# Reading a nanobody interface on a bacterial plasmid stabilization protein

The surface covered by this nanobody combines a short strand near the target's N terminus with neighbouring stretches of helix. The target is a bacterial plasmid stabilization protein, and the binder has 122 residues and three variable loops, CDR1, CDR2 and CDR3.

Target sequence: MYAVKWTETATGLLEAISDKRVQRGIYARAGQLAHSPEDQGKPLVSELAGFRSVRAAGQKYRIVYRVQRQDVIVVVVAVGRRKHGDAADIYALARRLLKQRLVPVPTQRAKK

Starting binder: AVQLQASGGGFVQPGGSLRLSCAASGFTKRPLEMGWFRQAPGKEREFVSYIDRILEKTYYEDSVKGRFTISRDNSKNTVYLQMNSLRAEDTATYYCAASYVYGGGGDYFEYWGQGTQVTVSS

The predicted pose of the binder on its target:
């Protein structure tokens, strides 16, 4: 069972979603990635190779994450709407975050 | 720098009440979970309560259910623990903690305060 860690950027993106029902739905969906995260969603390609995504809040939102098998953690790096061809699209955003190096190195297993 | 400042401890008689506060500062974004742990001398640190701010849900160790209430201030990065019907076994140093880990319970809290002493005695 994987621990699901959120980056500060991903937490901020979640908080920016004004519809609280959608916000909670995305958060709960990300929690399900604790179980078999590589059997869910799809792997991303090209500039986002090494990340995966799942749908959330119906068909409109995505959770972009990375599985770190050795540390037994899932790192949620971005959440947002799928807006094909739009600069606000979640995958366009994820690519910008990578270029800006706002996807930090994941923390090792949590300690007391 | 990230800091968690716990306060509100003290000496109280059995059956009494105390309210603990934890002020968080230095976080760029608010943590997903904040909570309280306690450690009595010679014992391991144990979970008391935490709140998940996204789901707006609270969680309690069985021994404190019905007596303790965790809450947060919506306008501040502050959580509280209202402790009622205190017993001698509640005597401990109480620590505030915070996490960006979903559903981590007591095992995944990344940030810790220095604690505040609660002593329940006749």
């Amino acid at each position: 069972m994987y621990a699901v860690k959120w980056t500060e950027t991903a937490t901020g993106l979640l908080e920016a979603i004004s519809d609280k029902r959608v916000q909670r739905g995305i958060y709960a969906r990300a929690g399900q990635l604790a179980h078999s995260p590589e059997d869910q969603g799809k792997p991303l390609v090209s500039e986002l190779a090494g990340f995966r995504s799942v749908r959330a809040a119906g068909q409109k939102y995505r959770i972009v994450y990375r599985v770190q098998r050795q540390d037994v953690i899932v790192v949620v790096v971005a959440v947002g709407r799928r807006k094909h061809g739009d600069a606000a699209d979640i995958y366009a955003l994820a690519r910008r975050l990578l270029k800006q190096r706002l996807v930090p190195v994941p923390t090792q297993r949590a300690k007391k | 720098a990230v800091q968690l400042q716990a306060s509100g401890g003290g000496f109280v008689q059995p059956g009494g009440s105390l309210r603990l506060s934890c002020a968080a500062s230095g976080f760029t974004k608010r943590p997903l979970e904040m909570g309280w742990f306690r450690q009595a001398p010679g014992k391991e640190r144990e979970f008391v309560s935490y709140i998940d701010r996204i789901l707006e849900k609270t969680y309690y160790e069985d021994s404190v259910k019905g007596r303790f209430t965790i809450s947060r201030d919506n306008s501040k990065n502050t959580v509280y623990l209202q402790m009622n019907s205190l017993r001698a076994e509640d005597t401990a140093t109480y620590y505030c903690a915070a996490s960006y880990v979903y559903g981590g319970g007591g095992d995944y809290f990344e940030y810790w305060g220095q604690g505040t002493q609660v002593t329940v005695s006749s």

All the structures and binding effects discussed here are computed, and none has been measured. Each mutant is made from the running best and compared with it, beginning with the starting binder. Numbering runs sequentially along each chain rather than by an antibody scheme, and residues belong to the binder unless marked as the target's.

## 1. I to T at position 54

Q: Does I to T at position 54, in CDR2, impair binding to the target?

A: Yes, predicted binding is impaired. Threonine is smaller and more polar than isoleucine, but neither this mutant nor the starting binder can be placed reliably on the target, so contacts cannot explain the loss. I54 stays.

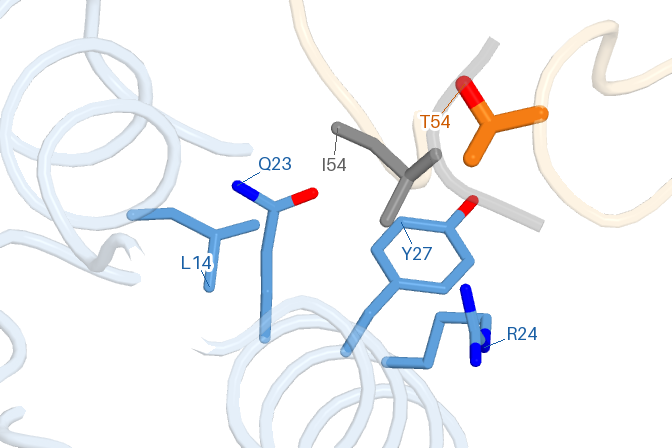
I to T at position 54, with the old side chain gray, the new one orange and target L14, Q23, R24 and Y27 blue. The close-ups each come from a single predicted structure, whose polar contacts are dashed; the text follows the consensus of the predictions, so the two can differ.

## 2. Y to G at position 100

Q: Does Y to G at position 100, in CDR3, strengthen or weaken the complex?

A: It weakens the modelled complex. Glycine removes an aromatic ring and loosens the backbone. Either could matter, but the binder's placement is uncertain before and after. Y100 is kept.

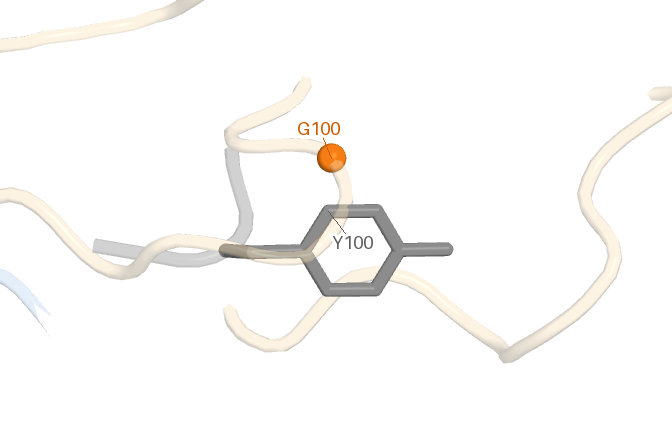
Y to G at position 100, with the old binder laid onto the new pose and no target residue near enough to draw.

## 3. L to W at position 32

Q: How would you characterise the binding outcome of L to W at position 32, in CDR1?

A: Impaired binding is predicted. Tryptophan may be too bulky here, although without a dependable structure that remains a guess. L32 stays.

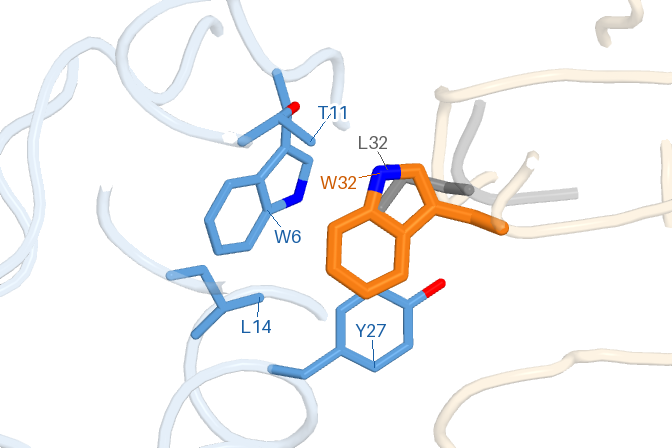
L to W at position 32, beside target W6, T11, L14 and Y27.

## 4. I to F at position 54

Q: Does I to F at position 54 impair binding?

A: No, predicted binding is about the same. Phenylalanine preserves the hydrophobic character that threonine reduces, which may be why it fares better. The binder still has no settled position, and I54 is retained.

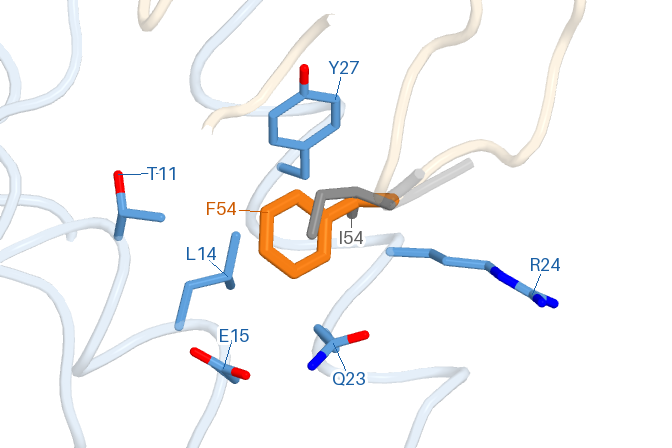
I to F at position 54, among target T11, L14, E15, Q23, R24 and Y27.

## 5. K to R at position 29 and R to K at position 53

Q: Do K to R at position 29, in CDR1, and R to K at position 53, in CDR2, together strengthen or weaken the complex?

A: They are predicted to weaken it. Both mutations preserve positive charge while changing its shape and reach. With no trustworthy contacts and neither mutation tested alone, the loss cannot be assigned. The starting binder remains the running best.

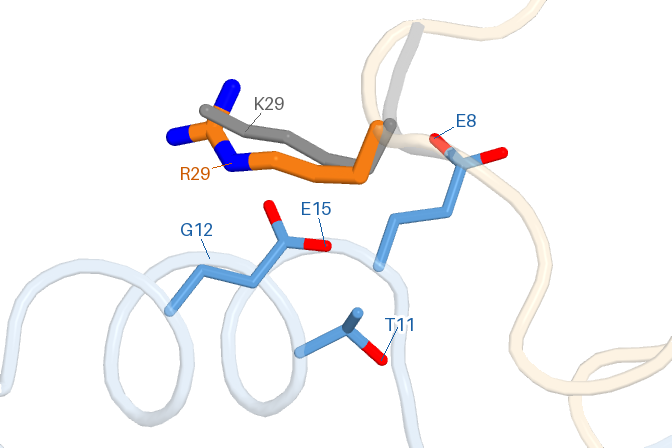
K to R at position 29, near target E8, T11, G12 and E15.

## 6. K to Y at position 29

Q: What is the binding outcome of K to Y at position 29?

A: Predicted binding improves. The binder now takes a definite position, with Y29 lying against target E8 and G12. Glycine leaves an open patch on a helix, and a flat ring plausibly covers it better than a flexible, charged lysine. This mutant becomes the running best.

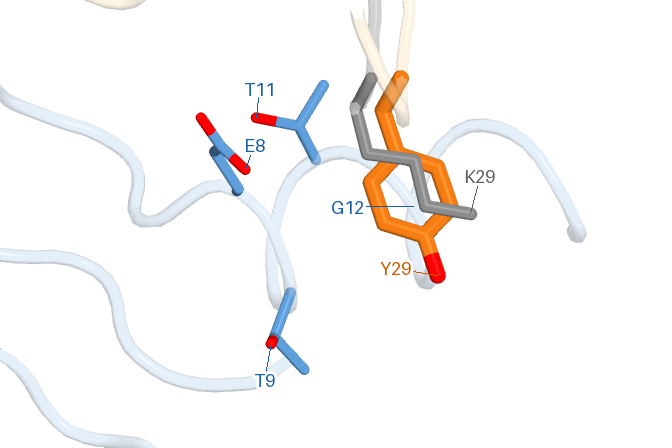
K to Y at position 29, with target E8, T9, T11 and G12.

## 7. Y to V at position 102 and Y to L at position 108

Q: Do Y to V at position 102 and Y to L at position 108, both in CDR3, impair binding?

A: No, they greatly improve predicted binding, and both are carried forward. Y102 forms a backbone hydrogen bond with target V4 and rests against target V4, Y27 and G31. V102 keeps the hydrogen bond and the contact with target Y27. At position 108, tyrosine meets target A3 and R109, while leucine meets only the latter.

These reduced contacts do not explain the gain, and this mutant alone cannot tell us which mutation is responsible.

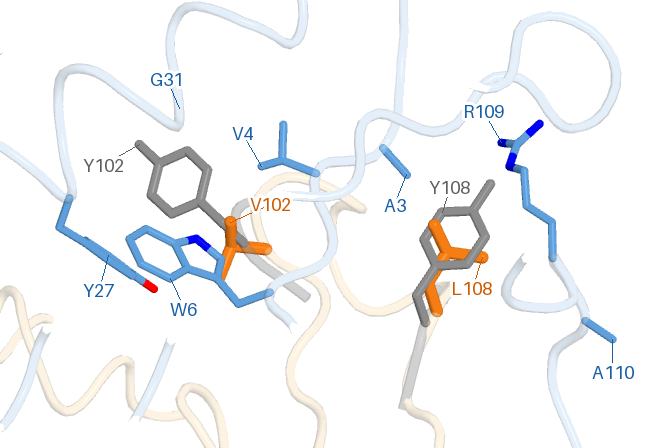
Y to V at position 102 and Y to L at position 108, with target A3, V4, Y27, G31 and R109.

## 8. L to Y at position 108

Q: Does L to Y at position 108 strengthen or weaken the complex?

A: It does neither in the prediction. Both side chains lean on target R109, while elsewhere R30 loses its salt bridge to target E15. Since the preceding gain survives the return of tyrosine, V102 appears to be its main source. The running best keeps L108.

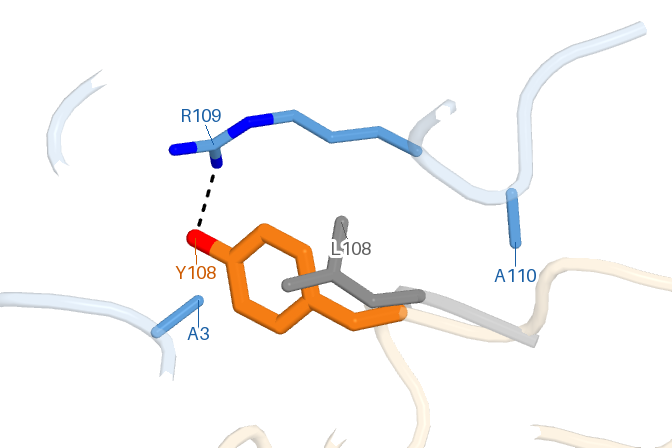
L to Y at position 108, beside target A3, R109 and A110.

## 9. Y to F at position 100

Q: How would you characterise binding after Y to F at position 100?

A: Computed binding is essentially unchanged. Both residues form a backbone hydrogen bond with target W6 and sit against target W6 and T11. Phenylalanine gives up the contact with target E8, suggesting that this contact and the tyrosine hydroxyl are dispensable. Y100 stays.

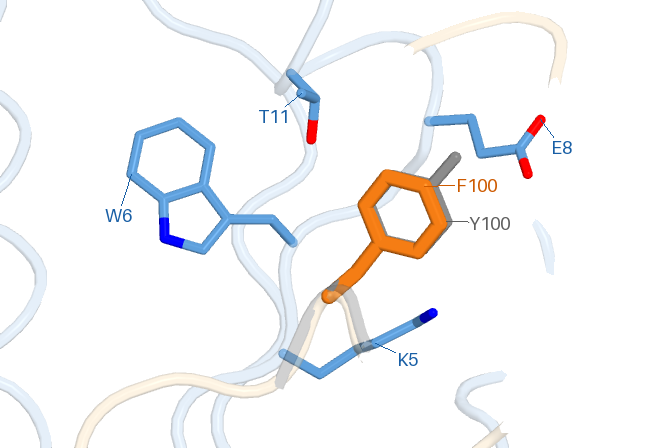
Y to F at position 100, with target K5, W6, E8 and T11.

## 10. F to H at position 27

Q: Does F to H at position 27, in the binder's CDR1, impair binding?

A: Yes, predicted binding is severely impaired. F27 only grazes target E8, yet with histidine the binder can no longer be placed reliably. So slight a contact does not account for the loss. Perhaps the hydrophobic ring supports the shape of CDR1 in a way the more polar histidine cannot. F27 is kept.

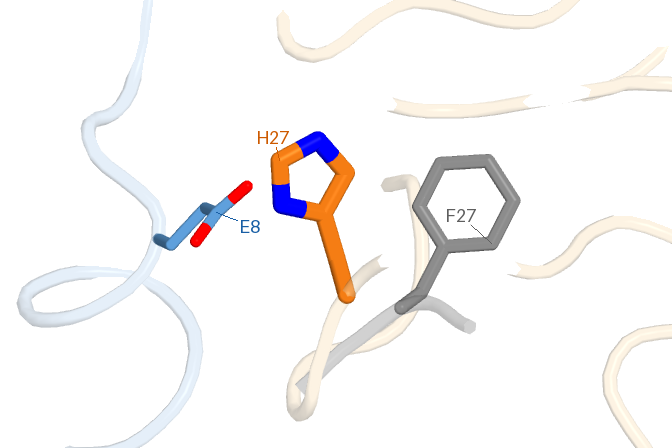
F to H at position 27, near target E8.

## 11. R to K at position 30

Q: Does R to K at position 30, in CDR1, strengthen or weaken the complex?

A: Neither, as modelled. R30 forms a salt bridge with target E15, whereas lysine merely brushes target T11 and E15. As in mutant 8, the bridge seems expendable, possibly because water competes well for these charges. R30 remains.

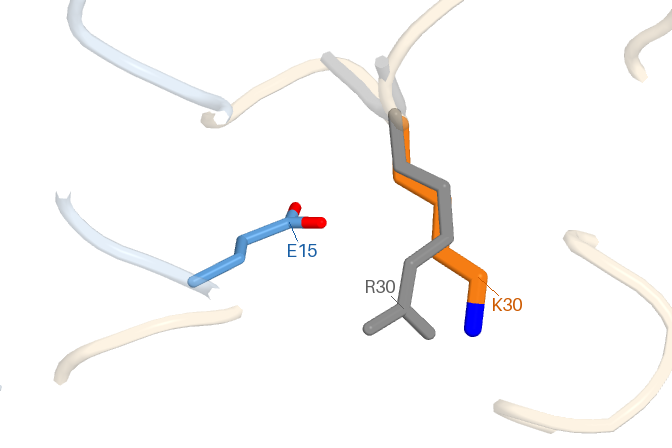
R to K at position 30, beside target E15.

## 12. E to L at position 33

Q: What is the binding outcome of E to L at position 33, in CDR1?

A: Improved binding is predicted. Glutamate has no consistent contact with the target, and leucine just reaches target Y27. That touch seems too light to explain the gain, so the benefit may come from removing a charge beside a hydrophobic patch. L33 joins the running best.

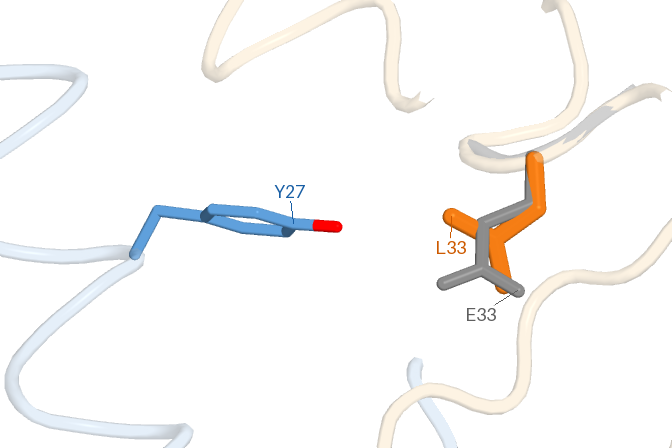
E to L at position 33, near target Y27.

## 13. L to Y at position 108, alongside L33

Q: With L33 in place, does L to Y at position 108 impair binding?

A: No, predicted binding is left intact. Tyrosine makes fuller contact with target A3, which leucine only skims, while V102 loses the packing it has against target V4 in the running best. These changes may cancel, or both may be minor. L108 stays.

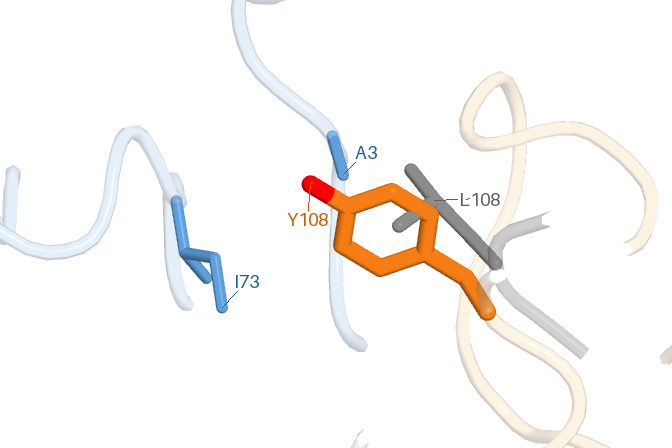
L to Y at position 108, with target A3 and I73.

## 14. L to D at position 55

Q: Does L to D at position 55, in CDR2, strengthen or weaken the complex?

A: It strengthens the modelled complex, and D55 is carried forward. Leucine lies against target Y27, which aspartate hardly reaches. Packing is also lost between I54 and target R24, and between V102 and target V4, so the contacts do not explain the gain. A negative charge may suit the neighbourhood of target R24, although no salt bridge appears.

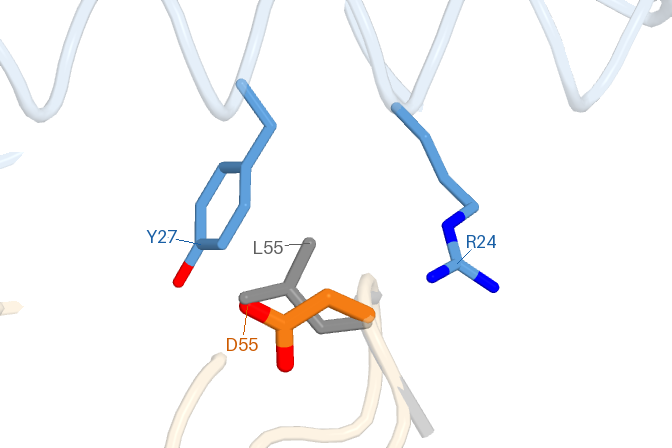
L to D at position 55, beside target R24 and Y27.

## 15. Y to G at position 29 and Y to R at position 100

Q: How would you characterise the combined outcome of Y to G at position 29 and Y to R at position 100?

A: Predicted binding is greatly impaired. Y29 covers target E8, T11 and G12, while glycine has only glancing contact with the first two. R100 keeps the backbone hydrogen bond to target W6 and the contact with target E8, but loses target T11. It adds packing and another hydrogen bond to target W6, plus a salt bridge to target E8.

The new interactions apparently cannot make up for losing both rings, though we cannot divide the cost between the mutations. Both tyrosines stay.

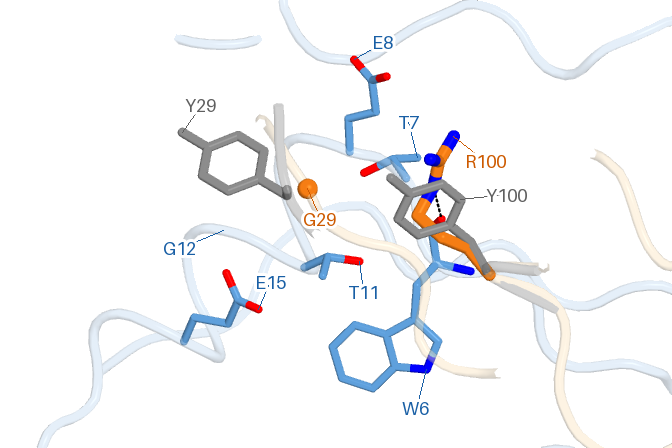
Y to G at position 29 and Y to R at position 100, with target W6, E8, T11 and G12.

## 16. V to Y at position 102

Q: Does V to Y at position 102 impair binding?

A: Yes, computed binding is impaired. Tyrosine keeps the backbone hydrogen bond with target V4 and the contact with target Y27, and adds packing against target V4 and G31. Touching more of the target is therefore not enough. Valine favors an extended backbone and may support pairing with the target strand with less crowding. V102 is retained.

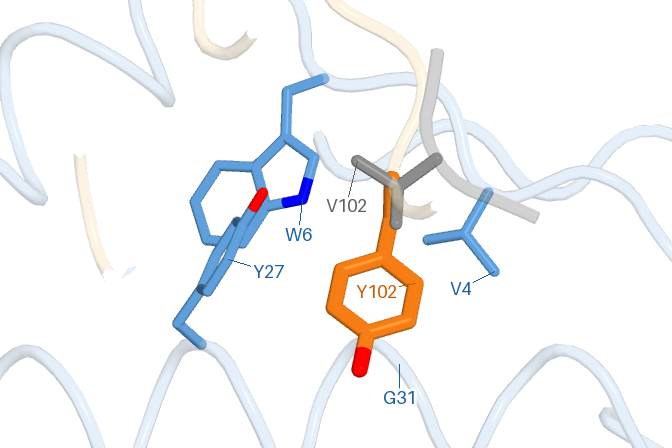
V to Y at position 102, among target V4, W6, Y27 and G31.

## 17. Y to M at position 100

Q: Does Y to M at position 100 strengthen or weaken the complex?

A: It is predicted to weaken it. Methionine preserves the backbone hydrogen bond to target W6 and the contact with target T11, but loses target E8. Phenylalanine loses that same contact without penalty, so the missing aromatic ring is the likelier cause. Y100 remains.

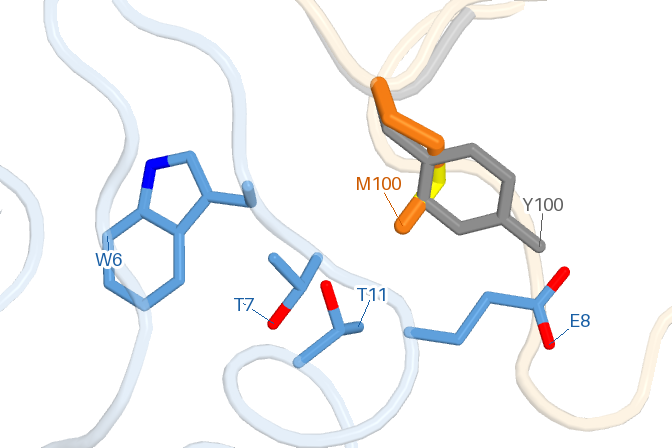
Y to M at position 100, with target W6, T7, E8 and T11.

## 18. I to F at position 54, alongside D55

Q: What is the binding outcome of I to F at position 54 in the present running best?

A: Impaired binding is predicted. Isoleucine nestles against target L14 and Y27. Phenylalanine also reaches target T11 and Q23 and makes a backbone hydrogen bond to target R24. Meanwhile, target Y27 gains contact with D55 and loses it with V102.

The larger ring may disturb the fit around target Y27, a cost that might not show in the unsettled starting binder, where this mutation is neutral. I54 stays.

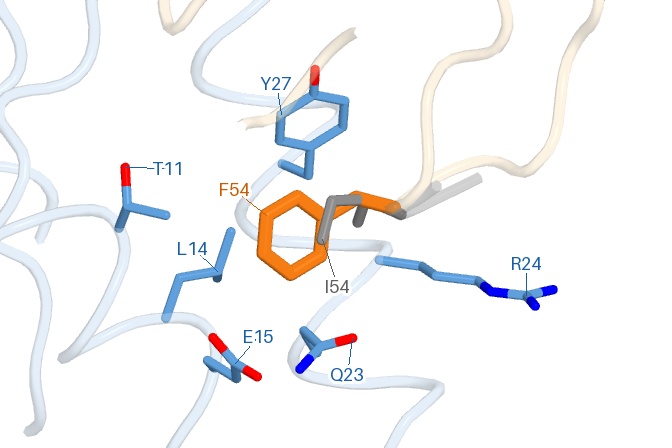
I to F at position 54, with target T11, L14, Q23, R24 and Y27.

## What this target wants from a binder

The best design overall is mutant 14, whose predicted binding is far better than the starting binder's and whose interface is modelled with confidence. It differs from the start by carrying Y29, L33, D55, V102 and L108.

Its sequence: AVQLQASGGGFVQPGGSLRLSCAASGFTYRPLLMGWFRQAPGKEREFVSYIDRIDEKTYYEDSVKGRFTISRDNSKNTVYLQMNSLRAEDTATYYCAASYVVGGGGDLFEYWGQGTQVTVSS

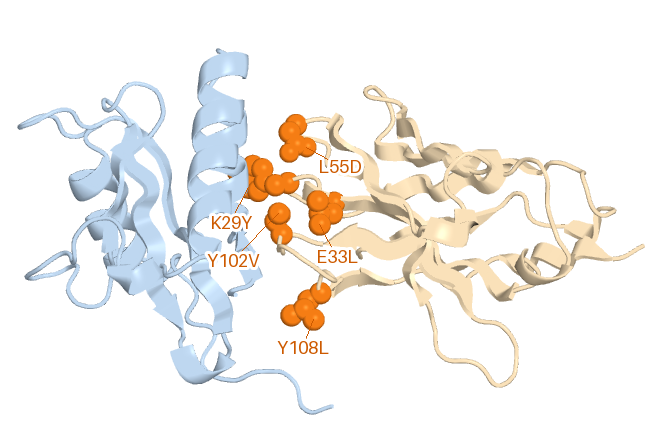
The whole final complex, with the target pale blue, the binder pale orange and side chains that differ from the start as orange spheres.

Along the target strand, the predictions favor backbone pairing from positions 100 and 102 to target W6 and V4, with an aromatic ring at 100 and a compact valine at 102. Target K5 rests against V101 and forms a salt bridge with E110.

On the helices, they favor tyrosine at 29 over target E8, T11 and G12, and medium-sized hydrophobic side chains around target Y27. L32 lies between that ring and target W6, I54 spans it and target L14, and D52 adds a hydrogen bond to it. Nearby, leucine is preferred to glutamate at 33, and aspartate to leucine at 55. R30 and R53 both form salt bridges with target E15, although position 30 tolerates lysine. Position 108 accepts either leucine or tyrosine.

The predictions argue against extra bulk at 32, 54 or 102, threonine at 54, and loss of the ring at 100, alone or together with the ring at 29. They also strongly disfavor histidine in place of the binder's F27, even though that residue scarcely meets the target.